# An antibody Fv against a Photorhabdus luminescens protein

The starting design is an antibody Fv that rests its heavy-chain loops against the target's helices, while CDR-H3 and the light chain meet an extended loop. The target is a protein from Photorhabdus luminescens subsp. laumondii TTO1 (genome segment 10/17). All structures and binding effects described here are computed predictions, not measurements.

Target sequence: MVKIADYPQMKNYAWYLAEDIELTDRDALAFYERNWKYIEEDKLGLQERQLIERLIHEQGNGFLNV

Starting design: VH: EVQLVQSGAEVKKPGESLKISCKGSGYSFTFSYIGWVRQMPGKGLEWMGLIVLLTSRIEYSPSFQGQVTISADKSITTAYLQWSSLKASDTAMYYCARTPIFRPDPELSWGQGTLVTVSS VL: DIVMTQTPLSSPVTLGQPASISCRSSQSLLHSNGYNSLSWLQQRPGQPPRLLIYEASNRASGVPDRFSGSGAGTDFTLKISRVEAEDVGVYYCMQFTNYPITFGGGTKVEIK

Here is the predicted structure of the unmutated complex.
């Protein structure tokens, strides 16, 4: 489970969801893949980069399908 | 566009240390995998490991775990492969290779190679 | 470890004739998202490797359409429809499905 509030880029583009919402790993990966055009790559913090790596390894094939 | 420029050929003696480099340009360094591949004279390709630049996590091939160190310096877009104590069996060509983390058009770019010769 | 087995080891070919290279993996390379993480590389004499085909069947940028890849799961093929002199070299399959990344043993294509 992925708590949206812990990840600034996800939180910015999930403003329509409650602050306490959690996504499955699959849904979190899909969120980043669907919304990558809005992600500010140069402002991704280490914690969020670690989440993204874990998601592409565990739910993907090592790549973001953007 | 994408360029990987490796450090020059090395002639070393057994027991010496060595650090070779792979400097990249023309791409997002952070959103990349940088891998190292050994090719012994007349032989095929062997994956040694990679660095996940997104997180700086390193994944070693079991065959090379503990034998080499992979690292990077993001400030100069450079990846490194190093030995603390070279053996004659380390004589080979070493390539770096880069691929982005993005699909659908993953590039796989290769450096020109660094020939390492270890002889007594 | 995923073992990649290439055949043949050597493929001498008359100029203008086709060549076909097989790569078989010890485990399926098909991911649940539908991708086969199989690439083909070309290494010309004295040069670094170069990407030809990614995801089993997609040509990389700048690769002539005489190169084609096919296959899925565990059985993959690289075809060169009309071999040219510049195609001489060693061809490798490569998987990026699971660590460690592994290569086939290589197939030498040469002009007879």
């Amino acid at each position: 489970m992925v708590k949206i509030a812990d990840y600034p880029q996800m939180k910015n583009y999930a403003w329509y969801l409650a602050e306490d919402i959690e996504l499955t790993d699959r849904d979190a990966l899909a969120f980043y893949e669907r919304n990558w055009k809005y992600i500010e790559e140069d402002k991704l913090g280490l914690q969020e980069r670690q989440l993204i790596e874990r998601l592409i390894h565990e739910q993907g094939n090592g790549f973001l399908n953007v | 566009e994408v360029q990987l420029v490796q450090s020059g050929a090395e002639v070393k003696k057994p027991g010496e240390s060595l650090k070779i480099s792979c400097k990249g340009s023309g791409y997002s360094f952070t959103f990349s995998y940088i891998g190292w591949v050994r090719q012994m004279p007349g032989k095929g390709l062997e994956w040694m490991g990679l660095i996940v630049l997104l997180t700086s996590r390193i994944e070693y091939s079991p065959s090379f775990q503990g034998q080499v160190t992979i690292s990077a310096d993001k400030s100069i877009t450079t990846a490194y492969l190093q030995w603390s104590s070279l053996k004659a069996s380390d004589t080979a060509m070493y390539y770096c290779a880069r691929t982005p983390i993005f699909r659908p058009d993953p590039e796989l770019s290769w450096g020109q190679g660094t020939l390492v010769t270890v002889s007594s | 470890d995923i073992v990649m087995t290439q055949t043949p080891l050597s493929s001498p070919v008359t100029l203008g004739q086709p060549a076909s290279i097989s790569c078989r993996s010890s485990q399926s390379l098909l991911h649940s998202n539908g991708y086969n993480s199989l690439s083909w590389l070309q290494q010309r004499p004295g040069q670094p490797p170069r990407l030809l085909i990614y995801e089993a069947s997609n040509r990389a940028s700048g690769v002539p359409d005489r190169f084609s890849g096919s296959g899925a799961g565990t059985d993959f093929t690289l075809k060169i429809s009309r071999v040219e002199a510049e195609d001489v070299g060693v061809y490798y399959c490569m998987q990026f499905t699971n660590y460690p990344i592994t290569f086939g043993g290589g197939t030498k294509v040469e002009i007879k």

Numbering runs sequentially along each chain. Heavy-chain Phe31 lies against target Trp36, Glu41 and Leu44, and CDR-H2 gathers around target Glu53. Heavy-chain Ile101 and Arg103 both form backbone hydrogen bonds with target Leu64. Light-chain His31 covers target Gln59 to Asn61, and light-chain Phe96 meets target Phe63.

## CDR-H3 and its neighbouring loops

Trial 1, heavy-chain Val52Trp + Phe102Leu, is expected to reduce affinity. In the starting design, the valine touches target Glu53 and the phenylalanine sits among target Trp36, Leu64 and Val66. The variant cannot be placed reliably, so its contacts are unknown. Tryptophan may crowd the helix, but the two changes cannot be judged separately.

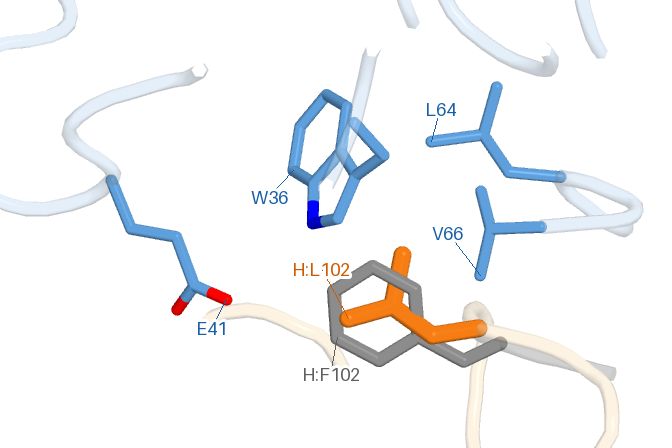
Heavy-chain Phe102Leu beside target Trp36, Leu64 and Val66, with the old side chain gray, the new one orange and target residues blue. Throughout, dashed lines are the polar contacts of just the one model drawn; the description keeps to bonds found in a majority of the models.

Trial 2 makes heavy-chain Arg103Gly, and computed binding goes down. The arginine lies along target Phe63 and Asn65 while its backbone pairs with target Leu64. No dependable pose emerges for glycine, which plausibly gives up that packing and loosens the backbone.

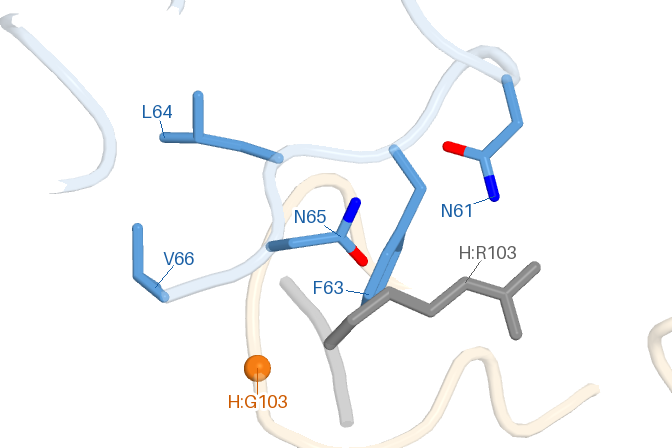
Heavy-chain Arg103Gly near target Phe63, Leu64 and Asn65.

Trial 3 combines heavy-chain Tyr33Ile with light-chain Asn33Leu + Tyr35Asn, and the predicted effect is negative. Heavy-chain Tyr33 hydrogen-bonds to the backbone of target Gly62, whereas the two light-chain residues only graze the target loop. The new arrangement is uncertain, but isoleucine has no hydroxyl for that bond, which may contribute.

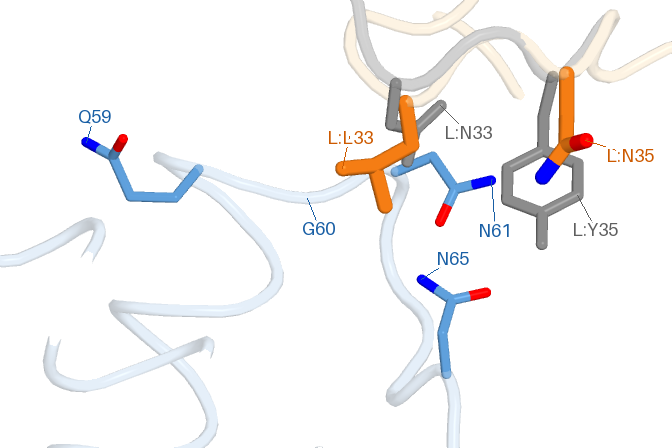
Light-chain Asn33Leu + Tyr35Asn, overlaid on the earlier pose, near target Gly60, Asn61 and Asn65.

With heavy-chain Arg103Ile in trial 4, computed binding falls. The variant has no trustworthy placement. Although isoleucine offers hydrophobic surface, its short, branched side chain probably cannot reproduce arginine's reach across target Phe63 and Asn65.

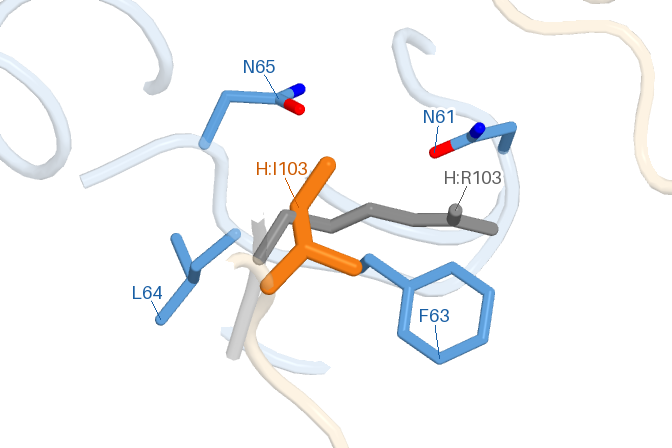
Heavy-chain Arg103Ile, overlaid on the earlier pose, beside target Phe63 and Asn65.

Heavy-chain Arg57Tyr + Arg103Tyr, in trial 5, is expected to reduce affinity. The first arginine makes a salt bridge with target Glu53, and the second lines the target loop. Neutral tyrosine cannot form a salt bridge, and its ring is less adaptable than arginine's chain. With the pose unresolved, either change could be responsible.

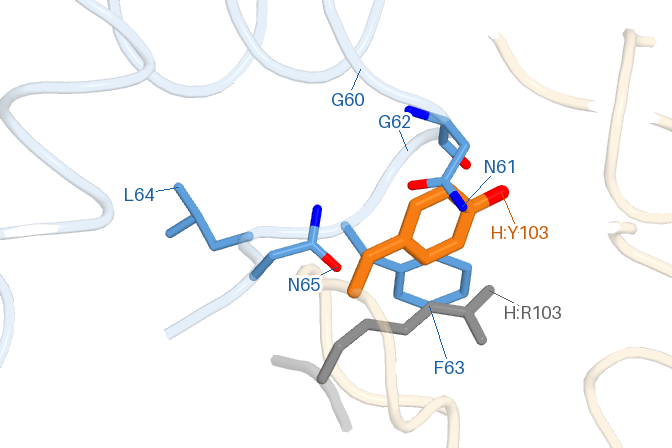
Heavy-chain Arg103Tyr, overlaid on the earlier pose, along target Gly60 to Asn65.

For trial 6, heavy-chain Tyr33Trp + Ile101Leu, the predicted effect is negative. Both original residues hydrogen-bond to the target backbone, at Gly62 and Leu64 respectively. The replacements keep their chemical class but alter shape, perhaps disturbing those bonds, though the model is too uncertain to show it.

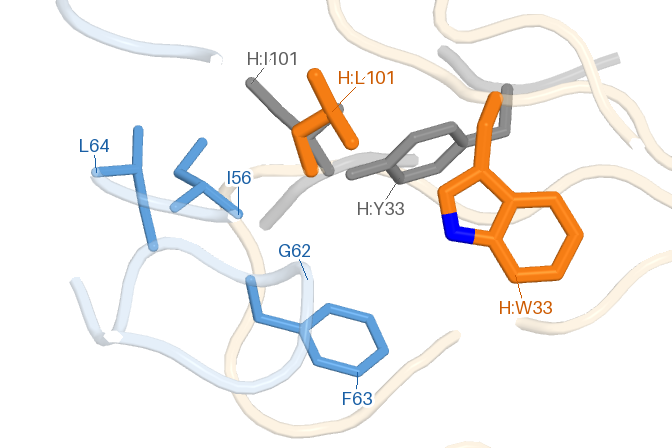
Heavy-chain Tyr33Trp + Ile101Leu near target Ile56, Gly62, Phe63 and Leu64.

Trial 7 introduces heavy-chain Pro106Tyr, and computed binding goes down. The proline has no persistent target contact and the variant no reliable pose, so contacts do not explain the result. The starting design remains the running best.

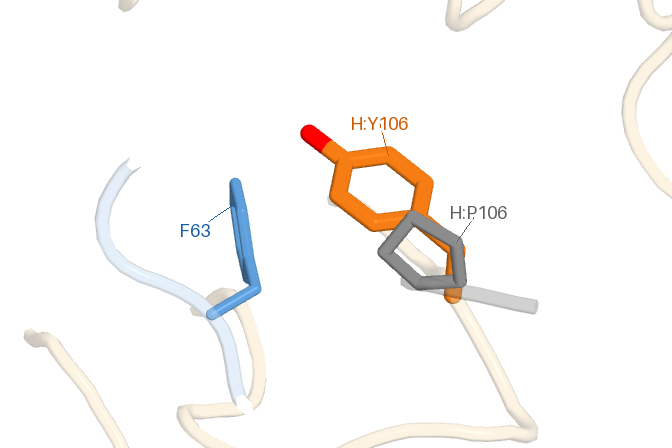
Heavy-chain Pro106Tyr, overlaid on the earlier pose, near target Phe63.

Trial 8, heavy-chain Phe102Val, is expected to enhance affinity. Valine keeps the same partners, target Trp36, Leu64 and Val66, although light-chain Tyr99 loses its packing against target His57. This hydrophobic patch apparently needs no aromatic ring, and a compact, beta-branched residue may suit the backbone pairing on either side. The variant becomes the running best.

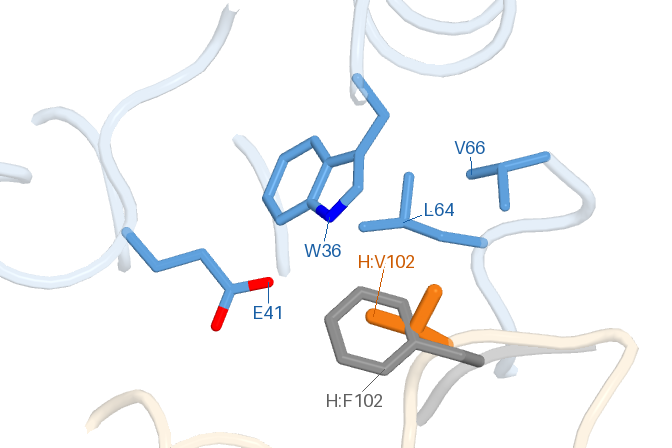
Heavy-chain Phe102Val among target Trp36, Leu64 and Val66.

## CDR-L1 and the contacts with the helices

Trial 9 makes light-chain His31Asp, and computed binding is essentially unchanged. Histidine touches target Gly60 and Asn61 and hydrogen-bonds to the glycine's backbone. Aspartate instead packs against and hydrogen-bonds to target Asn61. One polar contact seems to replace another, and the change is not kept.

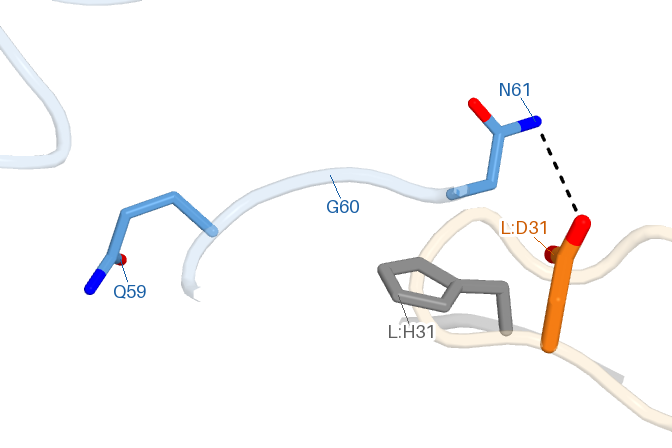
Light-chain His31Asp beside target Gln59, Gly60 and Asn61.

In trial 10, heavy-chain Thr55Arg + light-chain Asn33Leu has a strongly negative predicted effect. The threonine fits against target Arg49, Gln50 and Glu53, hydrogen-bonding to the last, and the asparagine touches target Asn61. The variant finds no convincing placement. A long cation beside target Arg49 could bring crowding and repulsion, though the leucine may also cost something.

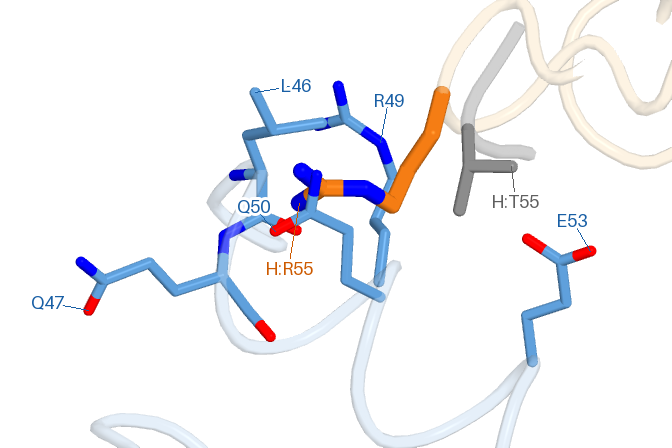
Heavy-chain Thr55Arg, overlaid on the earlier pose, near target Arg49, Gln50 and Glu53.

Trial 11 joins heavy-chain Phe31Tyr + Pro104Ser to light-chain His31Asp, and computed binding goes up. Tyrosine preserves the packing against target Trp36, Glu41 and Leu44, and its hydroxyl may suit this partly polar patch. Serine, like proline, only brushes target Val66. Aspartate retains contact with target Asn61 but not Gly60.

Elsewhere, heavy-chain Thr30 gains packing and a hydrogen bond with target Glu41, and heavy-chain Ile101 reaches target Ile56. Heavy-chain Tyr33 leaves target Phe63, and heavy-chain Leu54 and Arg103 lose backbone hydrogen bonds to target Arg49 and Val66, respectively. No single change can take the credit, and all three enter the running best.

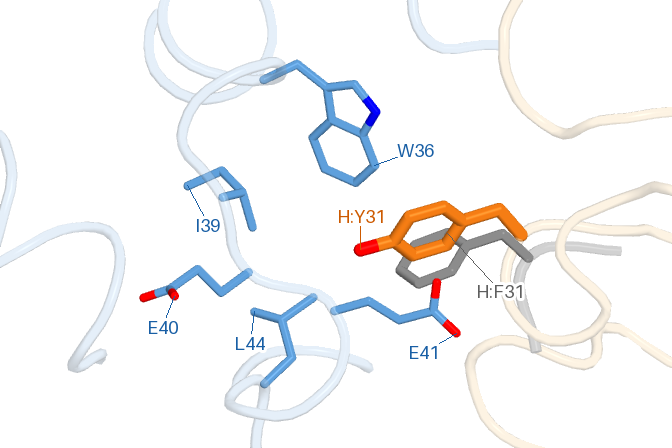
Heavy-chain Phe31Tyr beside target Trp36, Glu41 and Leu44.

Heavy-chain Tyr31Lys, in trial 12, is expected to reduce affinity sharply. Lysine could in principle pair with target Glu41, but no credible pose supports this. The ring's broad contact with target Trp36 and Leu44 seems to matter more than a complementary charge.

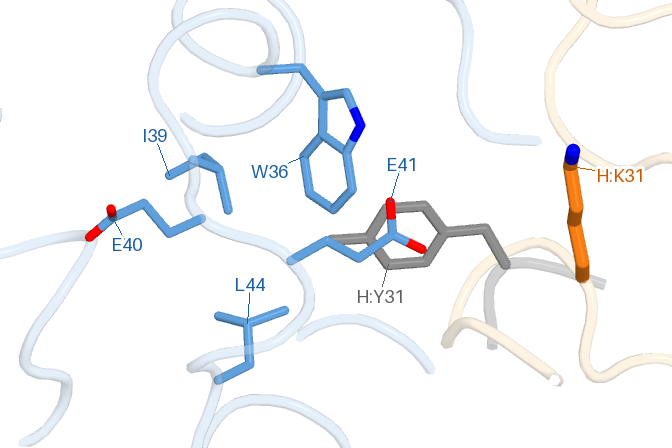
Heavy-chain Tyr31Lys beside target Trp36, Glu41 and Leu44.

Trial 13 makes heavy-chain Leu54Met + Arg103Lys with light-chain Tyr35Gly, and computed binding drops steeply. The leucine nestles against target Arg49, Ile52 and Glu53. The arginine by now hydrogen-bonds to target Asn65, which the tyrosine only skims. Lysine keeps the charge but lacks the flat guanidinium group, one possible cause among three in a variant whose contacts are unresolved.

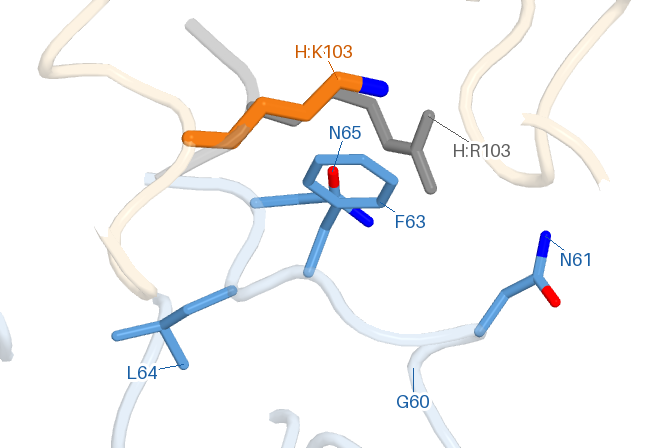
Heavy-chain Arg103Lys near target Phe63, Leu64 and Asn65.

For heavy-chain Val52Tyr in trial 14, the predicted effect is strongly negative. Valine rests against target Glu53, and the tyrosine variant cannot be positioned with confidence. Together with the tryptophan of trial 1, this suggests there is little room for a large ring.

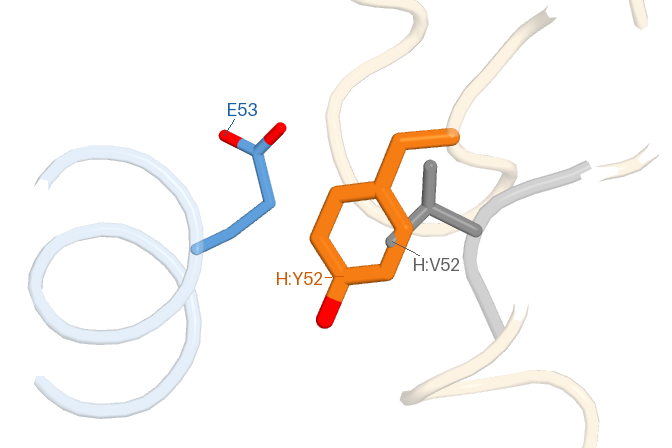
Heavy-chain Val52Tyr next to target Glu53.

## Around target Phe63 and the light-chain flank

Trial 15, heavy-chain Pro100Gly + Pro106Ile, is expected to enhance affinity. Glycine, like the proline it replaces, hardly reaches target Phe63, but isoleucine packs against that ring from a position that had no steady contact. Heavy-chain Leu54 regains its backbone bond to target Arg49, and heavy-chain Ile101 meets target Trp36. Added hydrophobic contact and a less constrained loop may both help. The pair is carried forward.

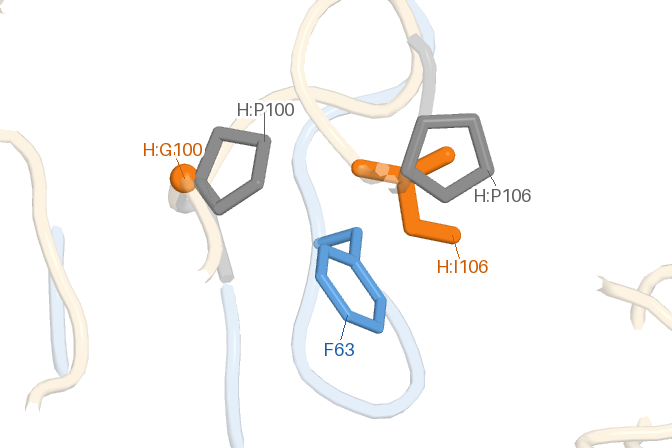
Heavy-chain Pro100Gly + Pro106Ile around target Phe63.

With light-chain Glu55Arg in trial 16, computed binding goes down a long way. The glutamate has no lasting target contact and the variant's placement is doubtful, so contacts offer no explanation. Reversing the charge might disturb the antibody's own loops.

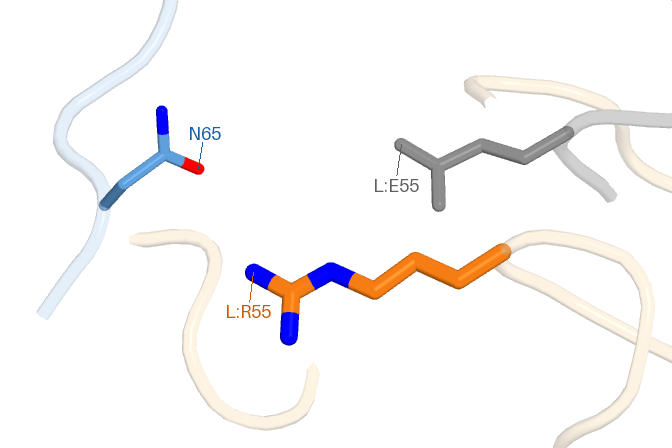
Light-chain Glu55Arg with target Asn65.

Trial 17, heavy-chain Ser28Tyr + Ile106Arg, is expected to reduce affinity greatly. The serine hydrogen-bonds to target Glu41, and the isoleucine lies against target Phe63. One change enlarges a small polar group and the other puts charge at a hydrophobic contact. Either could hurt, and the variant yields no dependable structure.

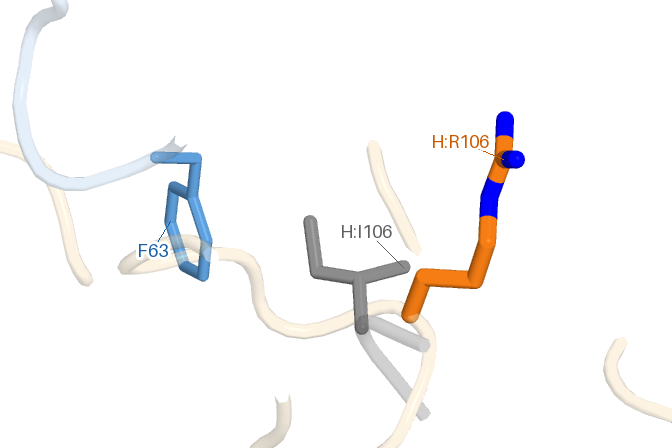
Heavy-chain Ile106Arg, overlaid on the earlier pose, near target Phe63.

Trial 18 makes light-chain Pro100Thr, and the predicted effect is positive. Neither residue steadily touches the target. However, light-chain Asn98 gains a hydrogen bond to target His57, and light-chain Tyr99 packs against that histidine and bonds to target Glu53, while heavy-chain Ile101 loses contact with target Trp36. Replacing proline probably lets CDR-L3 settle against the helix. The change joins the running best.

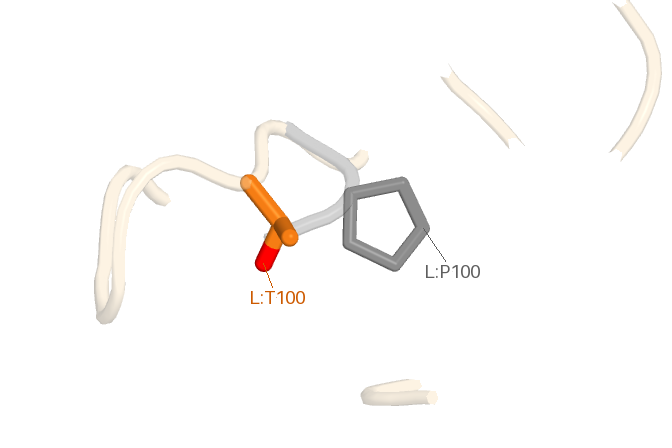
Light-chain Pro100Thr, with no target residue near enough to draw.

## The whole interface

The best design overall comes from trial 18. It carries heavy-chain Phe31Tyr + Pro100Gly + Phe102Val + Pro104Ser + Pro106Ile and light-chain His31Asp + Pro100Thr. Its computed binding is far better than that of the starting design, and its interface is modelled with confidence.

Final design: VH: EVQLVQSGAEVKKPGESLKISCKGSGYSFTYSYIGWVRQMPGKGLEWMGLIVLLTSRIEYSPSFQGQVTISADKSITTAYLQWSSLKASDTAMYYCARTGIVRSDIELSWGQGTLVTVSS VL: DIVMTQTPLSSPVTLGQPASISCRSSQSLLDSNGYNSLSWLQQRPGQPPRLLIYEASNRASGVPDRFSGSGAGTDFTLKISRVEAEDVGVYYCMQFTNYTITFGGGTKVEIK

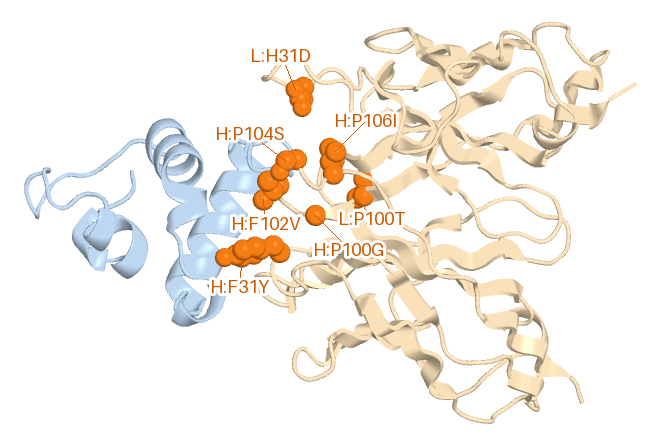
The final complex, with the target pale blue, the binder pale orange and side chains that differ from the start as orange spheres.

The predictions favor a CDR-H3 that pairs backbone to backbone with the target loop: heavy-chain Ile101 and Arg103 with target Leu64, and heavy-chain Ser104 with target Val66. They favor keeping that arginine across target Phe63 and Asn65, with compact valine at heavy-chain 102 and isoleucine at heavy-chain 106, the latter tested only alongside heavy-chain Gly100.

Against the helices, they favor an aromatic ring at heavy-chain 31, small hydroxyl-bearing residues at heavy-chain 28 and 30 for target Glu41, and the modestly sized heavy-chain Val52, Leu54 and Thr55. Polar light-chain Asp31 and Ser32 meet target Asn61, light-chain Phe96 covers target Phe63, and light-chain Asn98 and Tyr99 engage target His57 and Glu53.

The predictions disfavor replacing heavy-chain Arg103, a large ring at heavy-chain 52, lysine at heavy-chain 31, tyrosine at heavy-chain 106 and arginine at light-chain 55. Combined changes also cast doubt on replacing heavy-chain Tyr33 or placing arginine at heavy-chain 55 or 106. Exchanging loop prolines can raise computed binding even without direct contact, but the choice of replacement appears to matter.